# Designing a minibinder against a minor capsid protein

The surface we followed on this minor capsid protein had two parts: a loop and short helix near the start of the chain, and the neighbouring strands. Together they offered hydrophobic side chains, charged groups and accessible backbone to an 82-residue minibinder.

Target sequence: MMKPIPRSLLIHTAAVVAEKTDRWGEISETSTETLKYVRIEPTESYTSDKQNNRVKVDAVMYYDCRNSSPSNFKFVPGAKVIFEKMEYRIASIKRYDTNAPHHYEIGLSL

Starting binder: RKLNIDVWYFKLGKTPILYIEDPKNDSVYVVEKGKVKKYSSKEFKKLSKSKPGLVKAYVSYNGDQEKAQEIGEKIVEEYLNQ

Here is the predicted structure of the unmutated complex.
């Protein structure tokens, strides 16, 4: 497992939508970043939110720190992810390391 | 003949799979249950799309990838009748 995830397995493209607020607390802009060479796989699992409520995880997105694009992408809880015309929210962010960051497993909730 | 291949070994459930990528020759070899099947890169992309748990299987597998590289090179050499 020390090798990067092969790009030939990272067959998906998804959009991540971030919202920014101004100094007045209003949404002042939205931005969309296209993630290429990622892998989204369905799953049947749960995670916990900050209030210790169970949140269903409907898919996992794999982002490889070497092979996915853009490099050094920063995942934010609650951000919107659009894939195959489905809208997900980021429910969990897990980073797996070797000697350096290797990949992320991003829990996606419908 | 000099091979320029990259080999990944993992299990899908209990079934071991060798995935052997040879991009110079637009080929991917899949070894499953002792059988070798050759795909073009385009054909493999379609196969990969139809198998939703491949990356989970890859990142979950803790096997010896250097030994898998040696085994995969020998398998491809035999397949090509070298």
């Amino acid at each position: 497992m020390m090798k990067p995830i092969p790009r030939s397995l990272l067959i998906h493209t998804a959009a991540v939508v971030a919202e920014k607020t101004d100094r007045w607390g209003e949404i002042s802009e939205t931005s969309t970043e296209t993630l290429k060479y990622v892998r989204i796989e369905p799953t049947e699992s749960y995670t916990s939110d900050k209030q210790n409520n169970r949140v269903k995880v409907d898919a996992v997105m794999y982002y490889d720190c070497r092979n996915s694009s853009p490099s050094n992408f920063k995942f934010v809880p609650g951000a919107k992810v659009i894939f195959e015309k489905m809208e997900y929210r980021i429910a969990s962010i897990k980073r797996y390391d070797t000697n350096a960051p290797h990949h992320y497993e991003i829990g996606l909730s419908l | 003949r000099k091979l320029n291949i990259d080999v990944w070994y993992f299990k899908l459930g209990k079934t071991p799979i060798l995935y052997i990528e040879d991009p110079k020759n637009d080929s991917v070899y899949v070894v499953e249950k002792g059988k070798v099947k050759k795909y073009s890169s385009k054909e493999f992309k379609k196969l990969s799309k139809s198998k939703p748990g491949l990356v989970k299987a890859y990142v979950s597998y803790n096997g010896d990838q250097e030994k898998a590289q040696e085994i995969g090179e020998k398998i491809v050499e035999e397949y090509l009748n070298q």

At the outset, the binder's first strand lay along target Lys3 and Pro6, its first helix met Ser8, Leu9, Ile11 and Arg39, and its second helix reached from Ile5 to Glu41, Tyr62 and His103. All the structures and changes in binding came from computation, and none was measured. Each step mutated the running best and was compared with it.

## 1. Ser48→Lys

We began in the binder's first helix with Ser48→Lys, which was expected to reduce affinity. The lysine kept the backbone hydrogen bond to target Arg39 but lost the serine's side-chain bond, reaching toward target Ser8 instead. Binder Phe44 also lost its packing against Ser8 and Leu9, suggesting that the longer side chain displaced a useful neighbour.

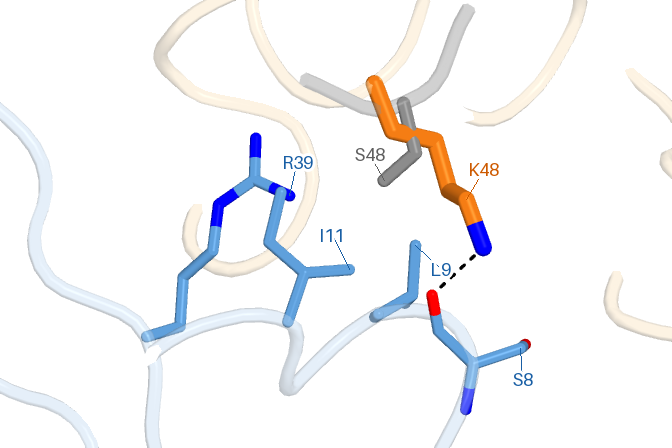
Ser48→Lys near target Ser8, Leu9 and Arg39, with the old side chain gray, the new one orange and target residues blue. These views use one predicted model apiece and draw its polar contacts as dashes; the text counts only contacts that most of the models share.

## 2. Trp8→Tyr and Val55→Tyr

Together, Trp8→Tyr and Val55→Tyr were expected to reduce affinity sharply. Binder Trp8 had rested on target Pro6, while Val55 nestled among target Ile5, Leu9, Arg39 and Tyr62. The variant had no reliable binding arrangement. A ring might have overfilled the valine's site, but this pair alone could not tell us.

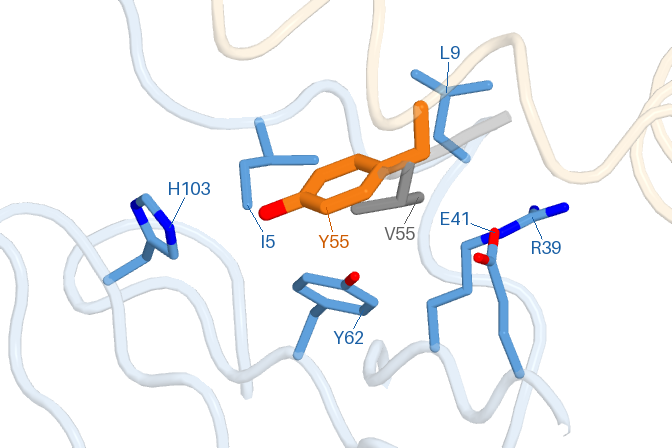
Val55→Tyr among target Ile5, Leu9, Arg39 and Tyr62.

## 3. Trp8→Tyr

On its own, Trp8→Tyr was expected to enhance affinity, and it became the running best. The smaller ring kept its contact with target Pro6 and added packing against Lys3, perhaps fitting better along that stretch. This pointed to binder Tyr55 as the trouble in the previous step.

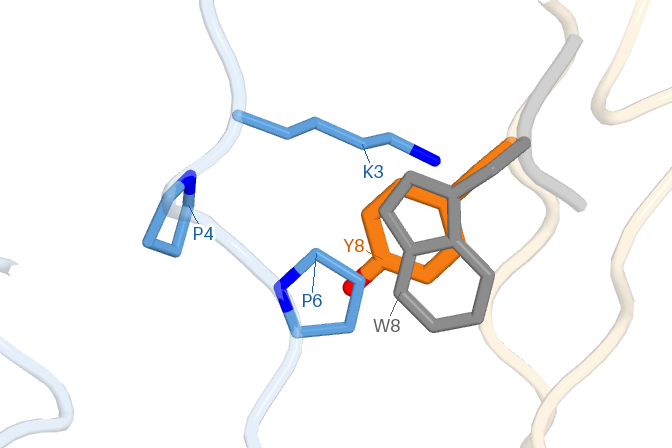
Trp8→Tyr beside target Lys3, Pro4 and Pro6.

## 4. Asn4→Asp

Predicted affinity was essentially unchanged by Asn4→Asp. Neither residue at this binder loop position touched the target consistently, so the new charge had no obvious partner. We kept the asparagine.

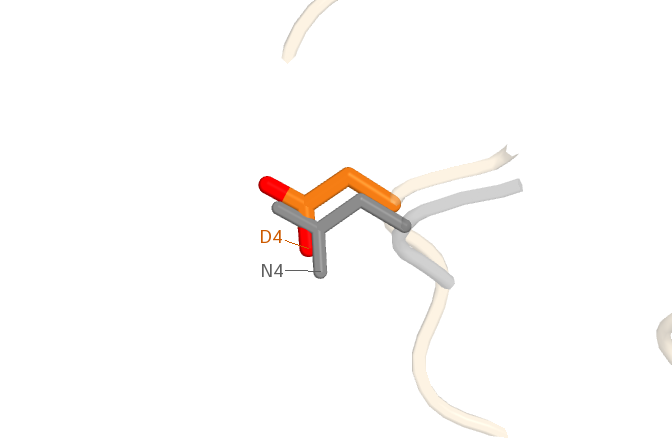
Asn4→Asp, with no target residue close enough to be drawn.

## 5. Val55→Pro and Lys56→Asn

With Val55→Pro and Lys56→Asn, we saw a large expected reduction in affinity. Both original residues, in the binder's second helix, had made backbone hydrogen bonds to target Glu41, and the variant could not be placed with confidence. Proline lacks an amide hydrogen and would also alter the valine's packing, though the two mutations were not separated.

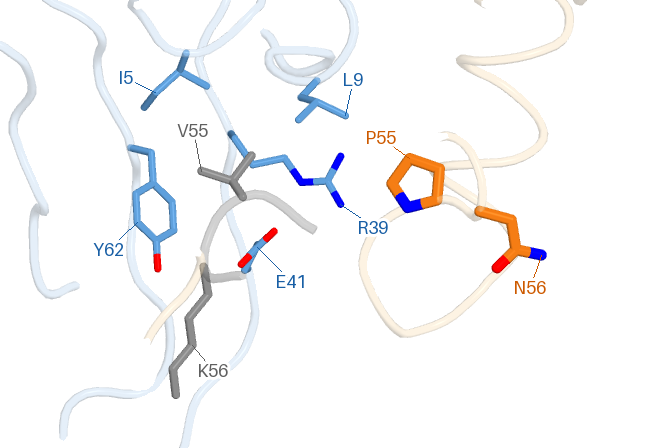
Val55→Pro and Lys56→Asn laid onto the earlier design's pose, near target Ile5, Leu9 and Glu41.

## 6. Val59→Met

A turn further along that helix, Val59→Met was expected to reduce affinity. The methionine preserved the valine's contacts with target Ile5 and His103 and extended to Met2. Touching more of the target evidently did not compensate, possibly because a long, flexible chain suited this site less than a compact one.

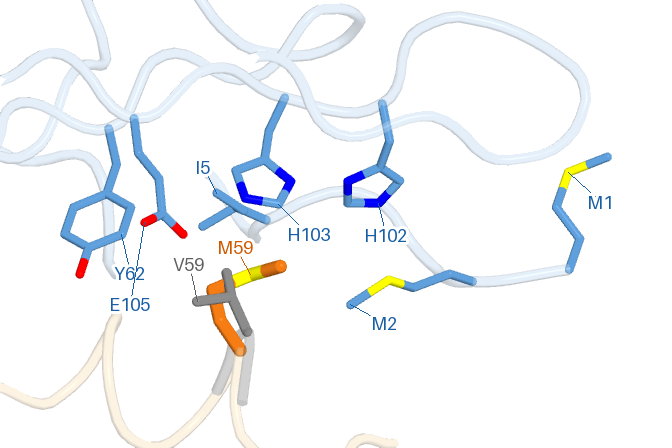
Val59→Met near target Met2, Ile5 and His103.

## 7. Val59→Tyr

At the same position, Val59→Tyr was expected to reduce affinity severely. Where valine had fitted against target Ile5 and His103, tyrosine left no trustworthy model of the complex. As with methionine, the likely problem was limited room.

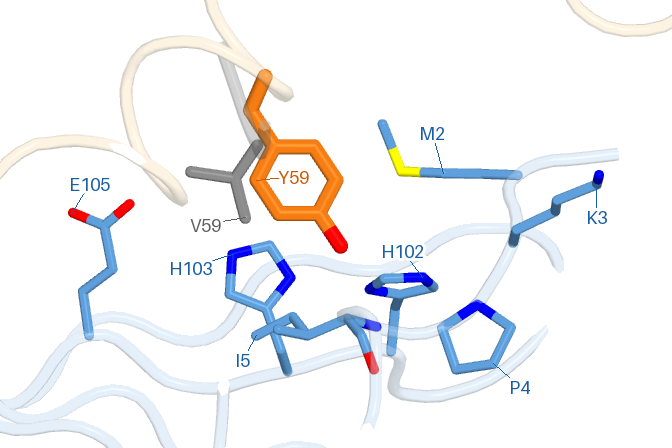
Val59→Tyr near target Met2, Ile5 and His103.

## 8. Val7→Pro and Leu54→Phe

Next came Val7→Pro and Leu54→Phe, and expected affinity fell steeply. Binder Pro7 retained the backbone hydrogen bond to target Lys3, and Phe54 still lay against target Leu9. However, binder positions 54 to 56 lost their backbone bonds to target Glu41, and binder Gln69 lost its bond to Lys3. Either a constrained strand or a bulkier helix could have shifted the fit.

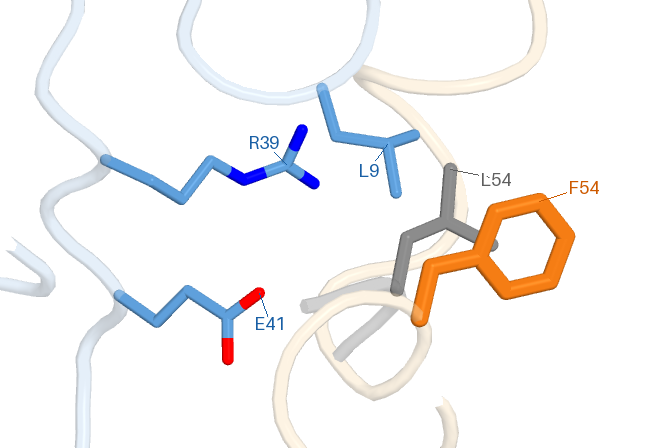
Leu54→Phe beside target Leu9, Arg39 and Glu41.

## 9. Glu32→Ile and Phe44→Trp

The combination of Glu32→Ile and Phe44→Trp was expected to enhance affinity, so both were carried forward. Binder Trp44 packed against target Ser8 and Leu9 as phenylalanine had, and added a hydrogen bond to the Ser8 backbone, which an indole nitrogen can supply. Binder Glu21 also gained contacts with target Arg7 and Ser8. Position 32 made no steady target contact before or after, but isoleucine might have helped by stabilizing its strand, so the credit remained shared.

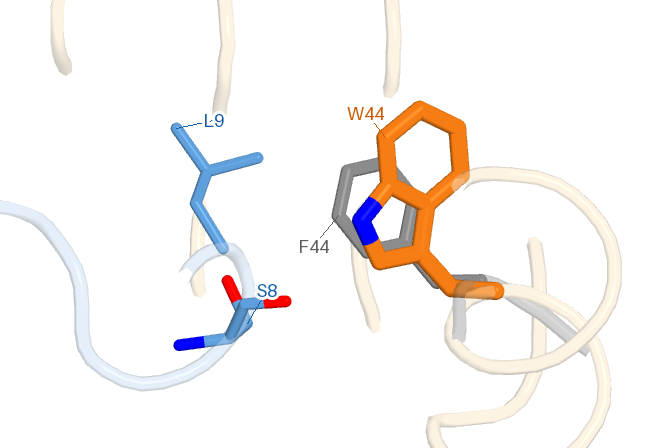
Phe44→Trp against target Ser8 and Leu9.

## 10. Glu21→Met and Glu66→Lys

A large reduction in affinity was expected from Glu21→Met with Glu66→Lys. Binder Glu21 had hydrogen-bonded to the backbone of target Arg7 and Ser8 and to the Ser8 side chain; methionine kept only the packing against Pro6. Binder Tyr19 lost contact with that proline too. Since position 66 had no steady target contact in either form, the missing polar bonds were the likelier explanation.

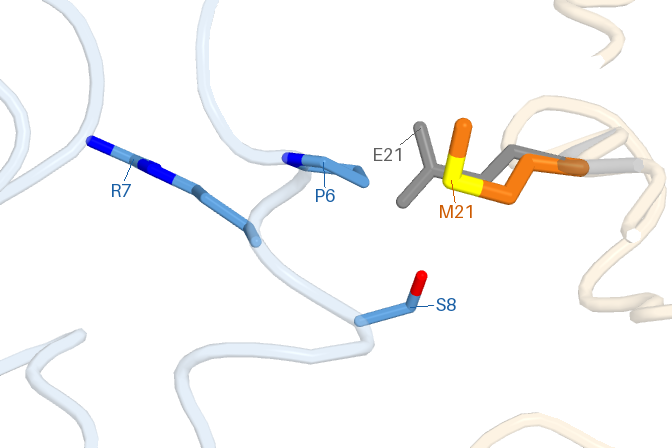
Glu21→Met beside target Pro6, Arg7 and Ser8.

## 11. Val59→Met

On the updated running best, Val59→Met was expected to reduce affinity greatly. This time the methionine touched target Met2, His102 and His103 but left Ile5, while binder residues 54 to 56 lost their backbone bonds to target Glu41. The extra length may have pushed the helix out of position.

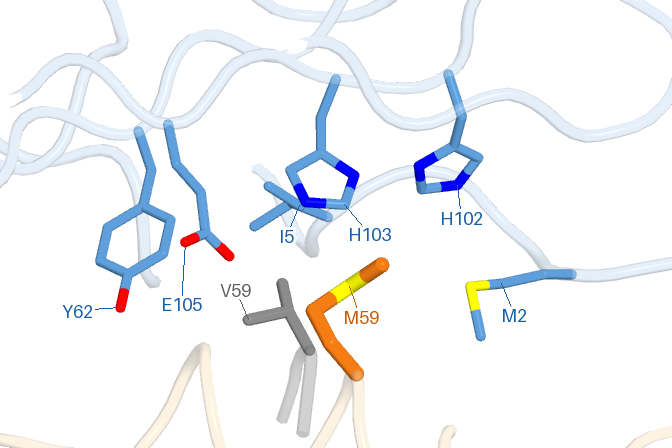
Val59→Met near target Met2, Ile5, His102 and His103.

## 12. Val55→Ala and Val59→Ala

Shortening both valines, with Val55→Ala and Val59→Ala, was expected to reduce affinity. Binder Ala55 stayed against target Arg39 and Tyr62 but no longer reached Ile5 or Leu9. Ala59 traded Ile5 and His103 for Tyr62, and binder Trp44 lost Leu9. The alanines seemed too small to cover this hydrophobic patch.

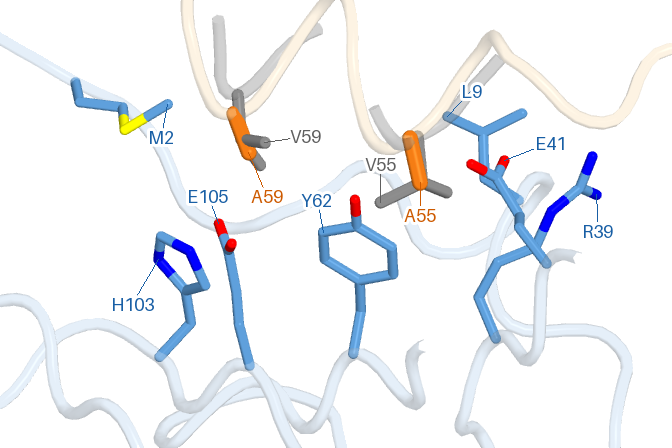
Val55→Ala and Val59→Ala near target Leu9, Arg39, Tyr62 and His103.

## 13. Glu21→Thr and Val55→Asp

For Glu21→Thr and Val55→Asp, the expected reduction in affinity was large. No dependable bound structure emerged. Binder Thr21 was probably too short to reproduce the glutamate's bonds to target Arg7 and Ser8, while Asp55 would place a charge beside Ile5 and Leu9 and near Glu41. Either could have been responsible.

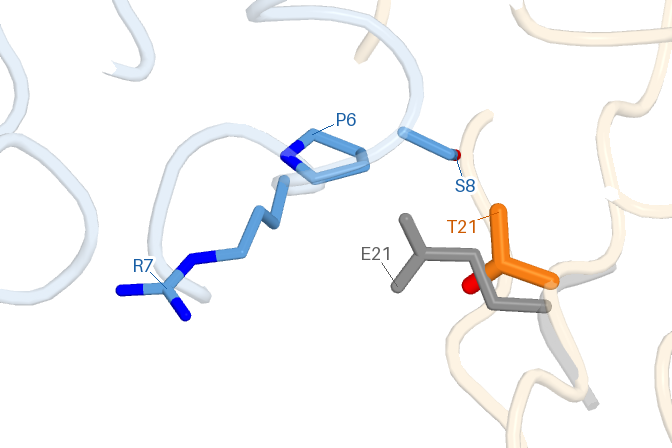
Glu21→Thr laid onto the earlier design's pose, beside target Pro6, Arg7 and Ser8.

## 14. Asp6→Ser

Asp6→Ser was expected to leave affinity about the same. Although binder Asp6 had formed a salt bridge with target Lys3 in the starting design, it had no steady contact in the running best, and serine made none either. The aspartate stayed.

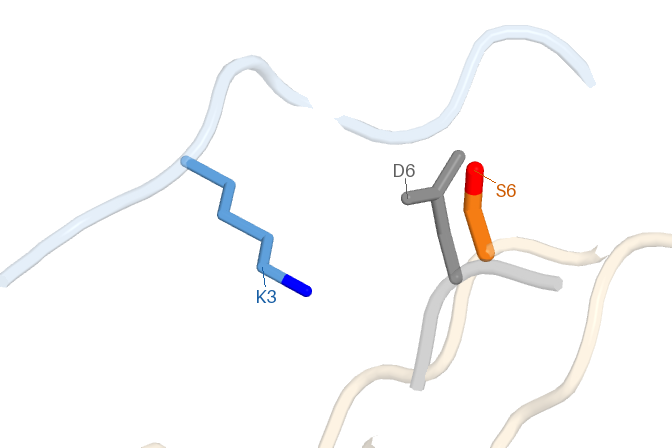
Asp6→Ser near target Lys3.

## 15. Tyr8→Val and Pro52→Tyr

Expected affinity rose with Tyr8→Val and Pro52→Tyr, giving a new running best. Binder Val8 maintained packing against target Lys3 and Pro6, and binder Gln65 gained contact with Lys3. In the binder's loop, Pro52 had only grazed the target, whereas Tyr52 settled against Glu41 and Pro42, plausibly helped by its broad ring. Neither mutation was tested alone. Notably, the backbone bonds from binder residues 54 to 56 to Glu41 disappeared, so their loss was not always costly.

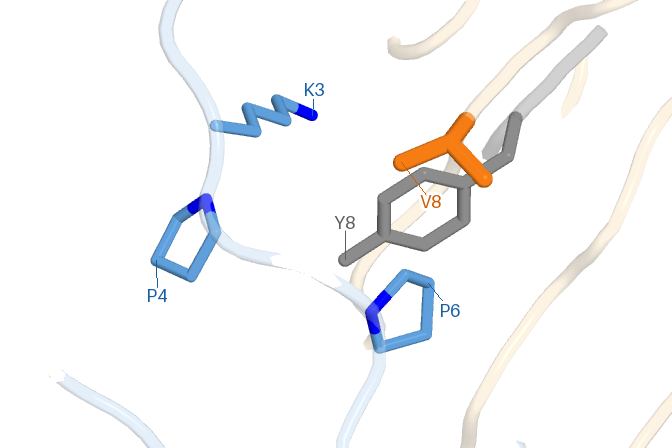
Tyr8→Val beside target Lys3, Pro4 and Pro6.

## 16. Asp6→Glu and Tyr58→Trp

Asp6→Glu with Tyr58→Trp was expected to reduce affinity substantially. Binder Glu6 gained a salt bridge to target Lys3, and Trp58 spread across target Lys3 to Pro6. But the tyrosine's hydrogen bond to the Lys3 backbone vanished, as did binder Val8's packing against Lys3. Those losses may have outweighed the gains, although we could not assign the result to either mutation.

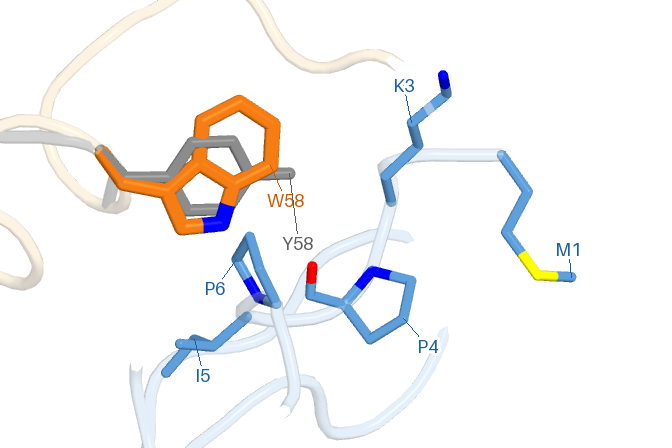
Tyr58→Trp beside target Lys3, Pro4, Ile5 and Pro6.

## The resulting design

The overall best came from step 15. It differed from the start by Trp8→Val, Glu32→Ile, Phe44→Trp and Pro52→Tyr, had a confidently modelled interface, and was expected to have much higher affinity.

Final binder: RKLNIDVVYFKLGKTPILYIEDPKNDSVYVVIKGKVKKYSSKEWKKLSKSKYGLVKAYVSYNGDQEKAQEIGEKIVEEYLNQ

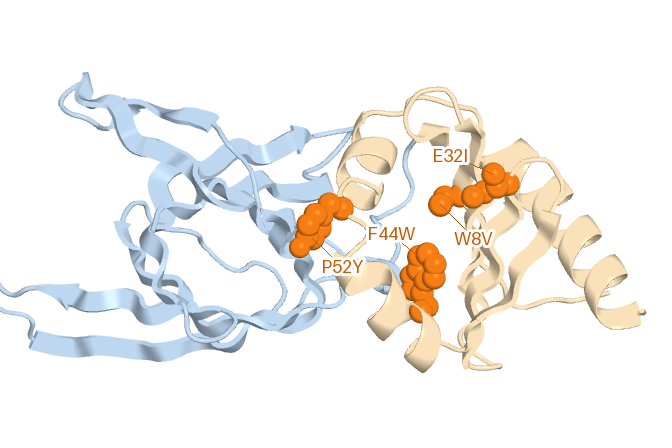
The final complex, with the target pale blue, the binder pale orange and side chains that differ from the start shown as orange spheres.

## What this target wanted

The predictions favored compact hydrophobic side chains at binder positions 55 and 59, covering target Ile5, Leu9, Tyr62 and His103. Valine suited both, and Leu54 and Tyr19 added packing against Leu9.

Around target Lys3 to Leu9, they favored packing combined with hydrogen bonds to the backbone. Binder Val7 and Tyr58 bonded to Lys3, Glu21 to Arg7 and Ser8, and Trp44 to Ser8. Position 8 did better with something smaller than tryptophan. On the other side, the best design had a small polar Ser48 by target Arg39, an aromatic Tyr52 against Glu41 and Pro42, and Gly53 bonded through its backbone to Glu41.

The predictions argued against larger residues at binder positions 55 and 59, shrinking both to alanine, and lysine at 48. With less certainty, because the mutations came in pairs, they also discouraged proline or aspartate at 55 and replacing Glu21 or Tyr58. Removing the charge at 6 or adding one at 4 made little difference. Overall, they favored side chains sized to their sites, since an extra contact often failed to offset a disturbed fit nearby.